Design notes: a minibinder against a ParB/Sulfiredoxin domain-containing protein from Bacillaceae

The target was a ParB/Sulfiredoxin domain-containing protein from Bacillaceae, and the binder was a small helical protein of 93 residues. No binding was measured: the complexes were computer models, and each verdict on affinity was read from how well the modelled interface scored.

Target sequence: MKLMKLSPAFKPCQPVEGEEVFANGVIRWNISKMQEYIDAHPEEIEFKQMEMKLLTNEYTNIDLDHVPTVDLSTPIILVEFNPKIQDHLIDGRHRVTRARELGVTTLPAYKLTRDQHILFLASQTGYEAYVRYWNEKARNWYEDERKR

Starting design: GVADFVGVDFGEEFLKNKEELDKLLDYFESLKDELRAGREITDDDKEVIKNFAKGAADYDKNISSNFVDQFNVFEPEDIAQMAVGVVEYLLKQ

The two are predicted to dock like this:
């Protein structure tokens, strides 16, 4: 796995009021701008039918009234989150919940690479934290492969 | 170890205390290394992480506690590493 270097060209994708955010700790992604990018550059984004059995996330904060209203034809968003988690759900948790209820076996999905999704990191601090996180996981992955 | 932080109120007074944050950082760094080495995460470890992350998220709008509910998605060492990142951020404030 290739280590990341901080890019002096990085510009924070700060969310404005009404935009959706995915966040873990101090690392935040602007989901609304990510969706705009996907809509504008469909030829640059991998599209696939994601097998539901591979989506093992348990989600909190599910609005049960919203679940039956979702449109399962709207693709979910997956990202390369770290070297081991290559299909991490970053948007579409209500669609995944509904698909599970109905026994649906696949959902349409966009998949963003590491270099694609980091464009939507919301702050310089989050970007720097993500780079450190990725690099630690990549080094650990390399060490684990050497022991095989 | 974990006993030093069970039941702690992770409010503003704690989160502004650099000496306490340094001790917490040491705990989370050690936990991360132990979990990577194959040790099982305990309920006390999870409780400390959850309470810290939620207290930090209440204190600073740039902090999210989402990761504390994702032990079935992330490896336990990843959860500890995310907690390390939160403490490091607070130490720089």
């Amino acid at each position: 796995m290739k280590l990341m270097k901080l890019s002096p060209a990085f510009k924070p994708c700060q969310p404005v009021e009404g935009e959706e955010v995915f966040a873990n700790g101090v690392i935040r992604w602007n989901i609304s701008k990510m969706q705009e990018y996907i809509d504008a550059h469909p030829e640059e984004i991998e599209f696939k039918q994601m097998e539901m059995k591979l989506l093992t996330n348990e989600y909190t904060n599910i609005d049960l009234d919203h679940v039956p209203t979702v449109d399962l034809s709207t693709p979910i968003i997956l990202v390369e989150f770290n070297p081991k988690i290559q299909d991490h759900l970053i948007d579409g948790r209500h669609r995944v919940t509904r698909a599970r209820e109905l026994g649906v076996t696949t959902l349409p999905a966009y998949k963003l690479t590491r270099d694609q999704h980091i464009l939507f990191l919301a702050s310089q601090t989050g970007y720097e934290a993500y780079v450190r996180y990725w690099n630690e996981k990549a080094r650990n992955w390399y060490e684990d492969e050497r022991k095989r | 170890g974990v006993a030093d932080f069970v039941g702690v109120d992770f409010g503003e007074e704690f989160l502004k205390n650099k000496e306490e944050l340094d001790k917490l950082l040491d705990y989370f760094e050690s936990l991360k290394d132990e979990l990577r080495a194959g040790r099982e995460i305990t309920d006390d470890d999870k409780e400390v992480i959850k309470n810290f992350a939620k207290g930090a998220a209440d204190y600073d709008k740039n902090i999210s506690s989402n990761f504390v509910d994702q032990f079935n998605v992330f490896e336990p060492e990843d959860i500890a590493q995310m907690a390390v990142g939160v403490v490091e951020y607070l130490l720089k404030q």

The starting design met the target through three of its parts. From its second helix, Lys32 paired with target Glu136, and Arg36 reached target Asn140, Glu143 and Asp144. A long loop, running from about Ser64 to Glu75, lay along the target's Phe22 to Gly25 stretch, then past Thr56 to Thr60, and ended near target Lys84 and His88. The fourth helix, from Glu77 to Lys92, rested against the target helix that carries Tyr133, Glu136 and Lys137. The target surface was therefore mixed, with a positive patch at Lys84 and Lys137, an acidic stretch further along the helix, and greasy or aromatic spots at Val26, Phe81, Ile85 and Tyr133.

The first design carried four mutations at the end of the loop and the start of the fourth helix: histidine in place of Asn66, tyrosine in place of Phe74, methionine in place of Glu75 and glutamine in place of Glu77. Asn66 had hydrogen-bonded to the backbone of target Ala23, and Phe74 had packed against target Phe81, Ile85 and His88. Glu75 had bridged target Lys84 and Lys137, and Glu77 had also paired with Lys137. The set is expected to reduce affinity severely, and the template stayed as it was. The model gave no trustworthy placement for the new side chains, so their contacts could not be read. Two negative charges facing target lysines had gone, which may have contributed, but the four changes cannot be separated.

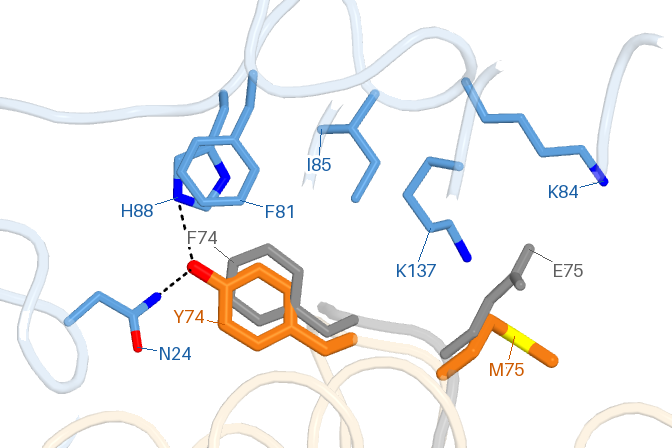
Close-up of tyrosine in place of Phe74 and methionine in place of Glu75, with the old side chains gray, the new ones orange and target residues including Phe81, Lys84, His88 and Lys137 blue. Only one of the repeated predictions is pictured each time, with dashes for its possible hydrogen bonds; only those that persist from model to model count as bonds in the text.

The next design had a single mutation, aspartate in place of Glu75, the loop residue that bridged target Lys84 and Lys137. The modelled interaction got stronger, and the aspartate became part of the template. It kept both salt bridges despite its shorter side chain. Elsewhere, binder Glu88 picked up a salt bridge with target Arg132, and binder Lys92 no longer sat near that like-charged arginine. The contacts at the mutated position hardly changed, so the improved charge pairing nearby is only a possible reason for the gain.

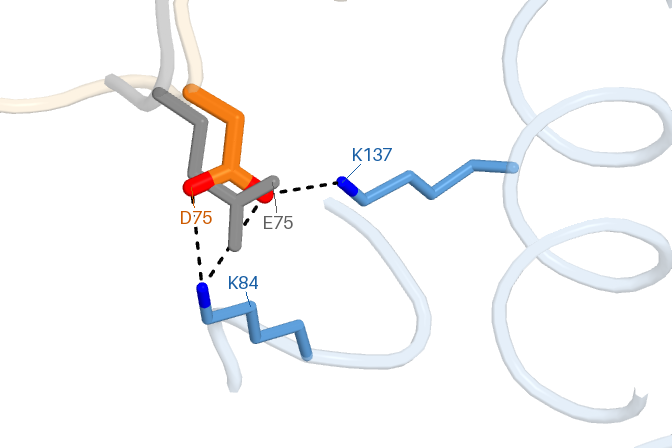
Close-up of aspartate in place of Glu75, with target Lys84 and Lys137.

The same shortening was then made two residues along, with aspartate in place of Glu77 at the start of the fourth helix. In the current template Glu77 made only slight contact with target Lys137. Predicted affinity was essentially unchanged, and Glu77 was retained. Asp77 did form a salt bridge with Lys137, but binder Lys32 lost its packing on target Glu136, and Arg36 lost its hydrogen bond to the backbone of Asn140 and its salt bridge with Asp144. The new charge pair may simply have been offset by those losses on the second helix.

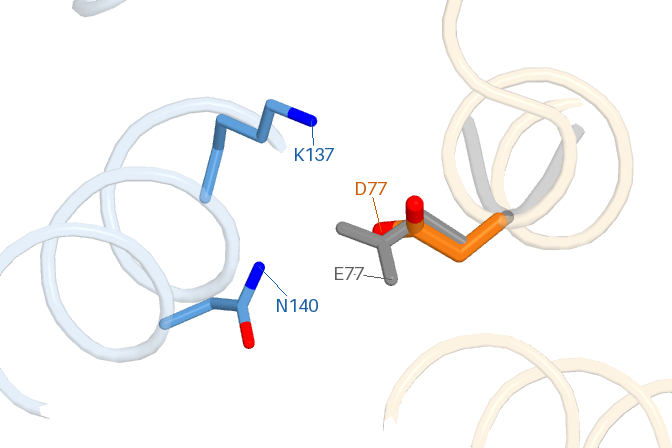
Close-up of aspartate in place of Glu77, with target Lys137 and Asn140.

Four mutations came together in the following design: glutamine in place of Asn62, threonine in place of Ile63, tyrosine in place of Asp78 and tyrosine in place of Gln81. Asn62 and Ile63, both in the loop, had only light contact with the target around Gly25 and Val26. On the fourth helix, Asp78 had packed on target Tyr133 and Lys137 and formed a salt bridge with Lys137, while Gln81 had packed on Tyr133 and Glu136 and hydrogen-bonded to Glu136. The modelled interaction became much weaker, and none of the four was kept. Tyr78 gained a hydrogen bond to target Asn24 and packed on Phe81 and Tyr133, but the salt bridge to Lys137 was gone. Tyr81 held on to the contacts of the glutamine, and the two loop positions still touched the target only lightly. Binder Phe74 lost its packing on target Phe81 and Ile85. Removing the charge at position 78 may have hurt, though the other changes could equally be involved.

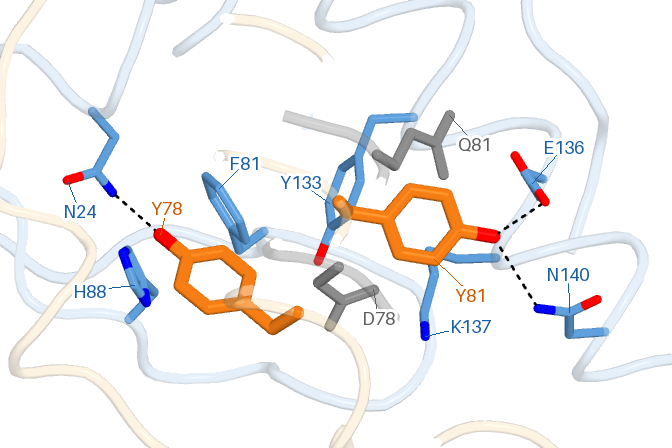
Close-up of tyrosine in place of Gln81 and tyrosine in place of Asp78, with target residues including Asn24, Phe81, Tyr133, Glu136 and Lys137.

Position 63 was next changed alone, with tyrosine in place of Ile63, which had lightly touched target Gly25 and Val26. This single mutation is expected to reduce affinity greatly, and the isoleucine stayed in the template. Tyr63 actually packed more fully on Gly25 and Val26, so the local contacts do not explain the result. On the second helix, Lys32 lost its contacts with target Glu136, while Arg36 took up a salt bridge there and dropped its hydrogen bond to the backbone of Asn140. The bulk of tyrosine may have been poorly tolerated in this part of the loop, but that is only a guess.

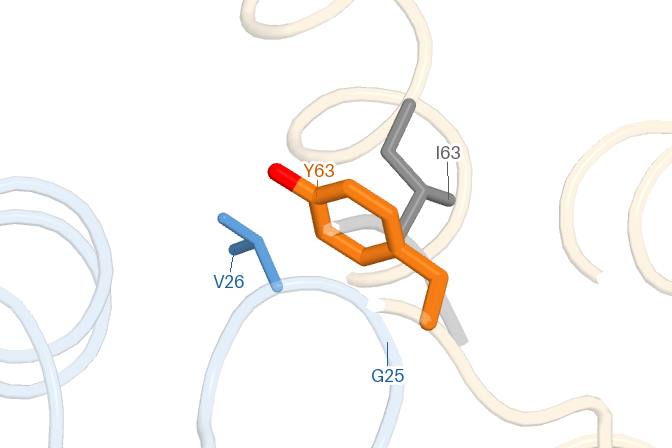
Close-up of tyrosine in place of Ile63, with target Gly25 and Val26.

Another group of four followed: glutamine in place of Lys32, valine in place of Asn62, isoleucine in place of Phe67 and serine in place of Asp75. Lys32 had formed a salt bridge with target Glu136, and Asn62 had touched the target lightly. Phe67 had packed on target Asn24 and Gly25 while its backbone hydrogen-bonded to Asn24, and Asp75 had bridged Lys84 and Lys137. Predicted affinity fell sharply, leaving the template unchanged. Once more the new side chains had no reliable modelled position. The set removed charges that faced opposite charges on the target and also an aromatic ring, any of which could have mattered.

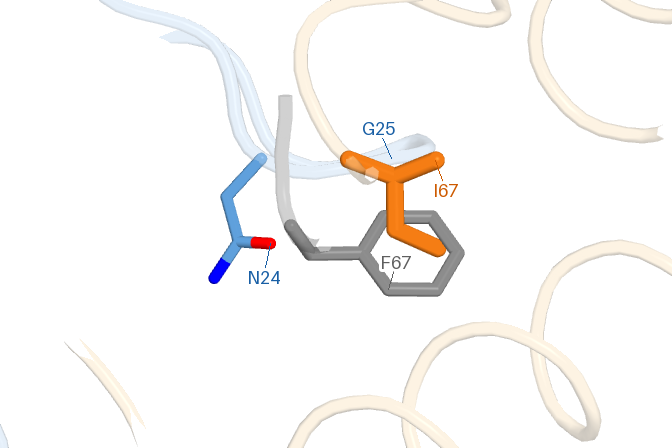
Close-up of isoleucine in place of Phe67, with target Asn24 and Gly25.

The next design combined glutamate in place of Asp4, asparagine in place of Asp26, phenylalanine in place of Asn62 and glutamate in place of Val73. Asp4 and Asp26 had no steady contact with the target. Asn62 had brushed target Gly25, Val26 and Arg28, and Val73, in the loop, had packed on target Asn57. Together the mutations are expected to enhance affinity, and all four entered the template. Phe62 now packed on target Val26, Arg28, Ser123 and Thr125, and its backbone hydrogen-bonded to Arg28. Glu73 hydrogen-bonded to Asn57 and His88 and also packed on Ile85. Binder Asn66 gained a hydrogen bond to target Arg93, and Asp69 gained one to the backbone of Thr60. A polar side chain beside Asn57 and His88 seems a plausible source of benefit, but the gain belongs to the group and cannot be assigned to one member.

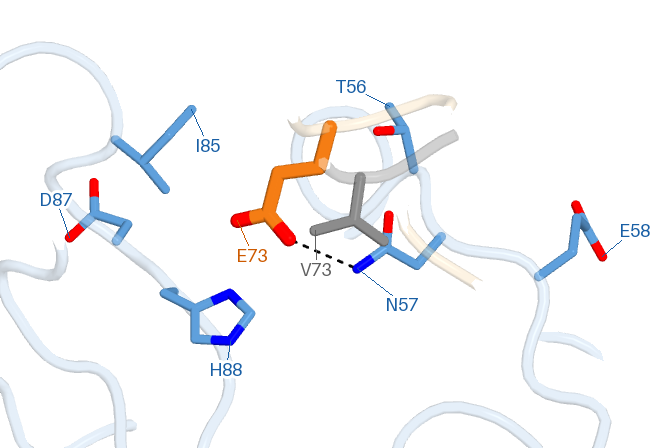
Close-up of glutamate in place of Val73, with target residues including Asn57, Ile85 and His88.

Tryptophan in place of Phe67 was then tried alone. In the template, Phe67 packed on target Gly25 and its backbone hydrogen-bonded to Asn24. The modelled interaction got weaker, so phenylalanine stayed. Trp67 packed on both Asn24 and Gly25, but the backbone hydrogen bond was lost, and binder Val86 no longer packed on Gly25. The larger ring system may have fitted less comfortably in this tight spot.

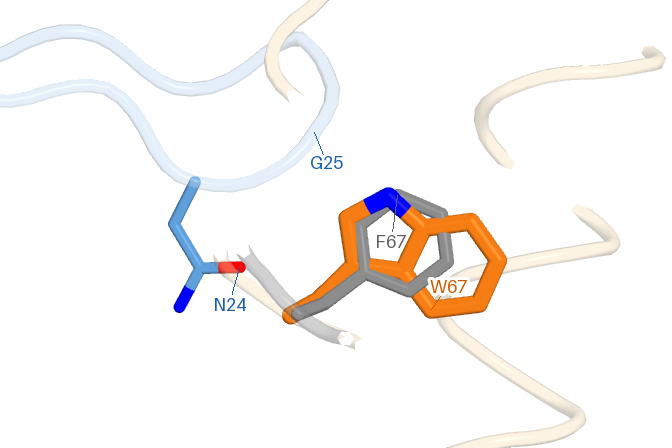
Close-up of tryptophan in place of Phe67, with target Asn24 and Gly25.

Four more mutations were made at once: serine in place of Asp69, aspartate in place of Glu73, valine in place of Gln81 and serine in place of Gly85. Asp69 had packed on target Tyr59 and Thr60 and hydrogen-bonded to Thr60, including its backbone. Glu73 had held target Asn57 and His88, Gln81 had packed on Tyr133, and Gly85, on the fourth helix, had only brushed Val26. This design is expected to have much lower affinity, and the template was not altered. Ser69 kept a smaller set of contacts with Thr60. Asp73 still hydrogen-bonded to His88 but no longer packed on Ile85, Val81 still packed on Tyr133, and Ser85 made only light contacts. Shorter side chains at 69 and 73 reached less of the target, which may be part of the reason, though the contacts do not show which change did the damage.

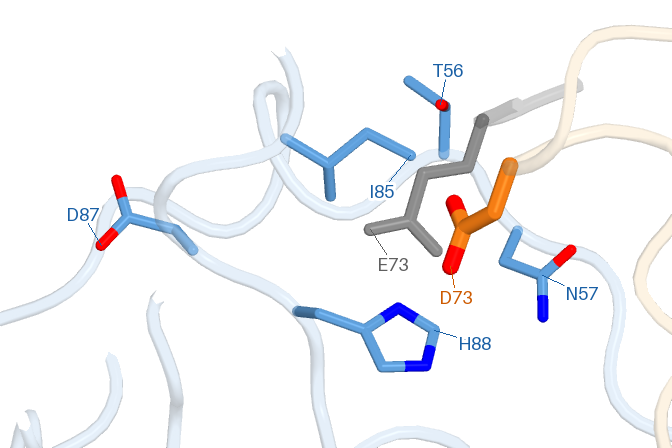
Close-up of aspartate in place of Glu73, with target residues including Asn57, Ile85 and His88.

A modest enlargement came next, isoleucine in place of Val86 on the fourth helix, where the valine had packed on target Gly25. Predicted affinity held level, and Val86 remained. Ile86 packed on the same glycine. Small exchanges occurred elsewhere: binder Phe67 gained packing on target Asn24, while Asn66 lost its hydrogen bond to Arg93. Valine and isoleucine are both greasy and close in size, which fits the lack of a clear difference.

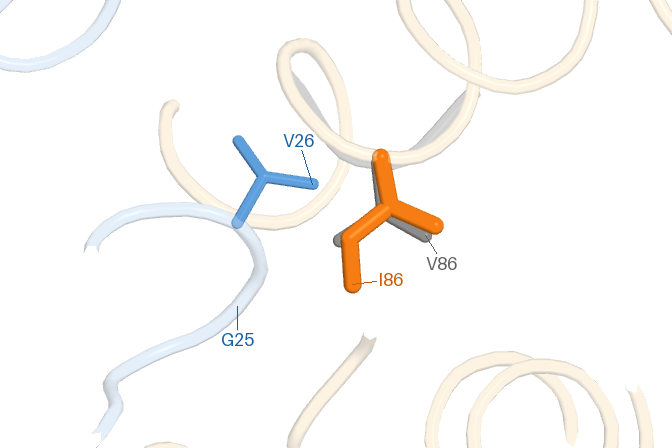
Close-up of isoleucine in place of Val86, with target Gly25 and Val26.

Position 67 was visited again with leucine in place of Phe67, the residue that packed on target Gly25 and whose backbone hydrogen-bonded to Asn24. The model predicted a large loss of affinity, and the phenylalanine was kept. Leu67 made only glancing contact with Asn24 and Gly25. Binder Met82 also lost its packing on target Tyr133, and Glu73 its packing on Asn57. Leucine lacks the flat aromatic ring of phenylalanine and probably covered this spot less well.

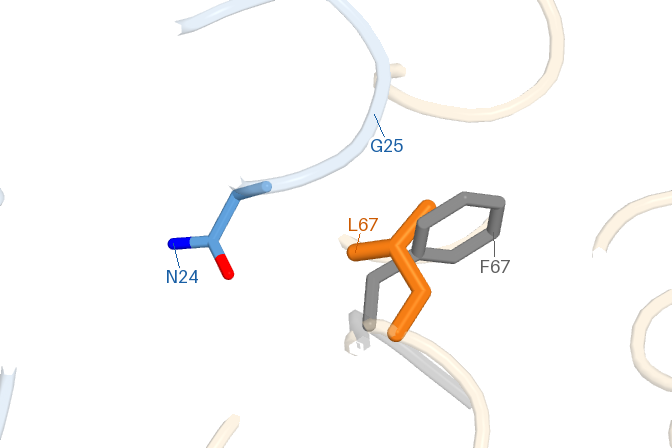
Close-up of leucine in place of Phe67, with target Asn24 and Gly25.

On the second helix, lysine was placed in place of Arg36, which had formed a salt bridge with target Asp144, packed on Asn140 and hydrogen-bonded to it, including its backbone. No meaningful change in affinity was predicted, and the arginine stayed. Lys36 gave up those contacts and formed a salt bridge with target Glu136 instead. Both residues are positively charged, and the acidic stretch of the target helix seems able to offer either one a partner.

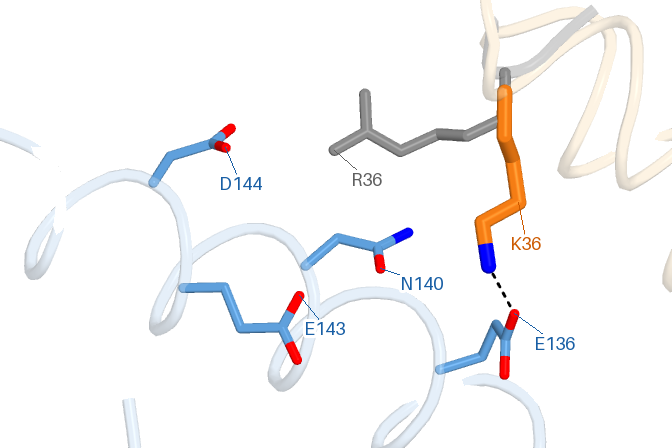
Close-up of lysine in place of Arg36, with target Glu136, Asn140, Glu143 and Asp144.

The next design put aspartate in place of Phe62, which packed on target Val26, Arg28, Ser123 and Thr125 and hydrogen-bonded to Arg28 through its backbone. The two versions came out about equal, so Phe62 was left in place. Asp62 touched only Arg28, but formed a salt bridge with it. The attraction between opposite charges may have made up for the lost greasy packing.

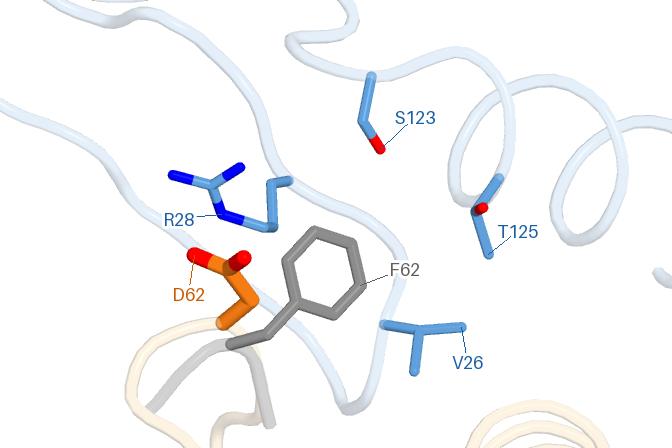
Close-up of aspartate in place of Phe62, with target Val26, Arg28, Ser123 and Thr125.

Leucine was then tested in place of Gly85, which had barely met target Val26 from the fourth helix. The modelled interaction got stronger, and leucine joined the template. Leu85 packed on target Ala129 and Tyr133, and binder Met82 gained packing on Asn24, Gly25 and Ile27. Glycine has no side chain to offer, so the greasy leucine probably filled space that had been left uncovered.

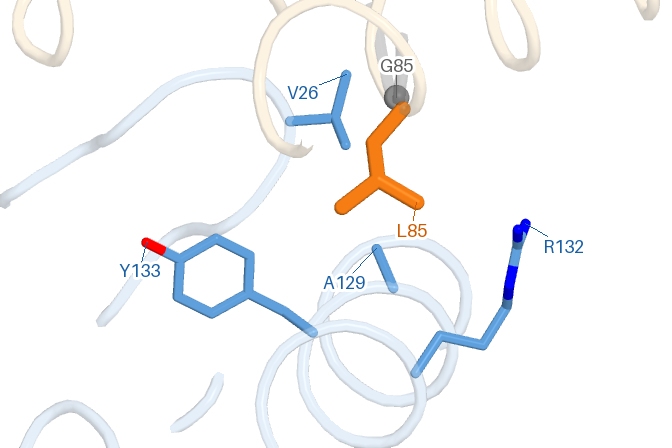
Close-up of leucine in place of Gly85, with target Val26, Ala129, Arg132 and Tyr133.

One turn earlier on the same helix, leucine took the place of Gln81, which packed on target Tyr133 and Glu136 and hydrogen-bonded to Glu136. Affinity was predicted to be much the same, and the glutamine was kept. Leu81 still packed on both residues but lost the hydrogen bond, while binder Glu29 gained a salt bridge with target Arg132. The preserved packing may account for the small effect.

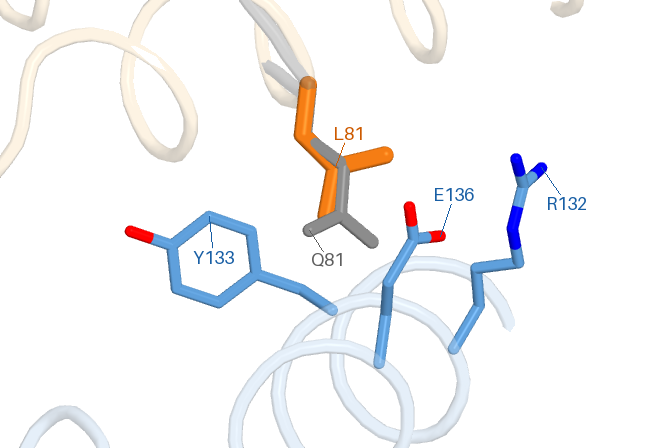
Close-up of leucine in place of Gln81, with target Arg132, Tyr133 and Glu136.

The best design overall was therefore the template with leucine at position 85. Relative to the starting design it carried glutamate in place of Asp4, asparagine in place of Asp26, phenylalanine in place of Asn62, glutamate in place of Val73, aspartate in place of Glu75 and leucine in place of Gly85. Its predicted affinity was far better than that of the starting design, and its modelled interface was well defined.

Final design: GVAEFVGVDFGEEFLKNKEELDKLLNYFESLKDELRAGREITDDDKEVIKNFAKGAADYDKFISSNFVDQFNEFDPEDIAQMAVLVVEYLLKQ

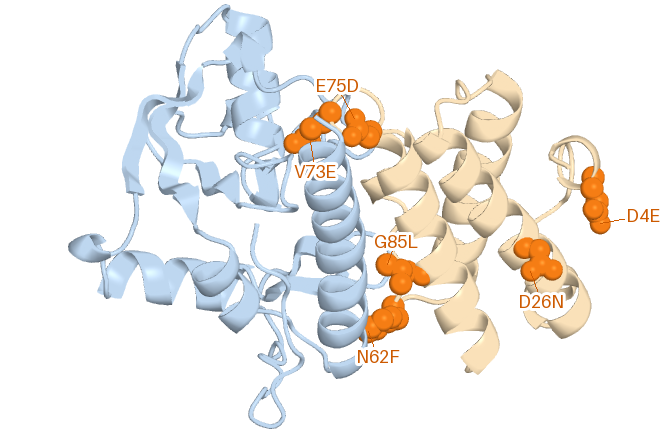
The whole final complex, with the target pale blue, the binder pale orange and the side chains that differ from the starting design shown as orange spheres.

Taken together, the predictions favored a binder that matched each part of this mixed surface in kind. Position 67 was the most clearly defined: it favored phenylalanine against target Asn24 and Gly25, with tryptophan weaker and leucine much weaker. Position 85 favored a greasy side chain such as leucine, which could cover Ala129 and Tyr133. Position 75, facing Lys84 and Lys137, favored a short acid, and aspartate scored above glutamate. Uncharged residues there appeared only in groups that failed, so their own cost is unproven. Position 63 was best left as isoleucine, since tyrosine alone was strongly disfavored.

Other positions were more forgiving. Position 36 accepted either arginine or lysine near the target's acidic helix residues, position 77 accepted either acid near Lys137, and position 86 accepted valine or isoleucine against Gly25. Position 62 worked equally well with a greasy phenylalanine or an acid that could pair with Arg28, and position 81 tolerated glutamine or leucine beside Tyr133. Glutamate at 73, near Asn57 and His88, arrived in a favorable group and is a reasonable choice, though it was never tested alone. The same caution applies to keeping acids at 69 and 78, whose replacements were tried only in groups that did badly. The main things to avoid were a smaller or larger side chain at 67 and added bulk at 63; stripping away several charged contacts at once also looked risky.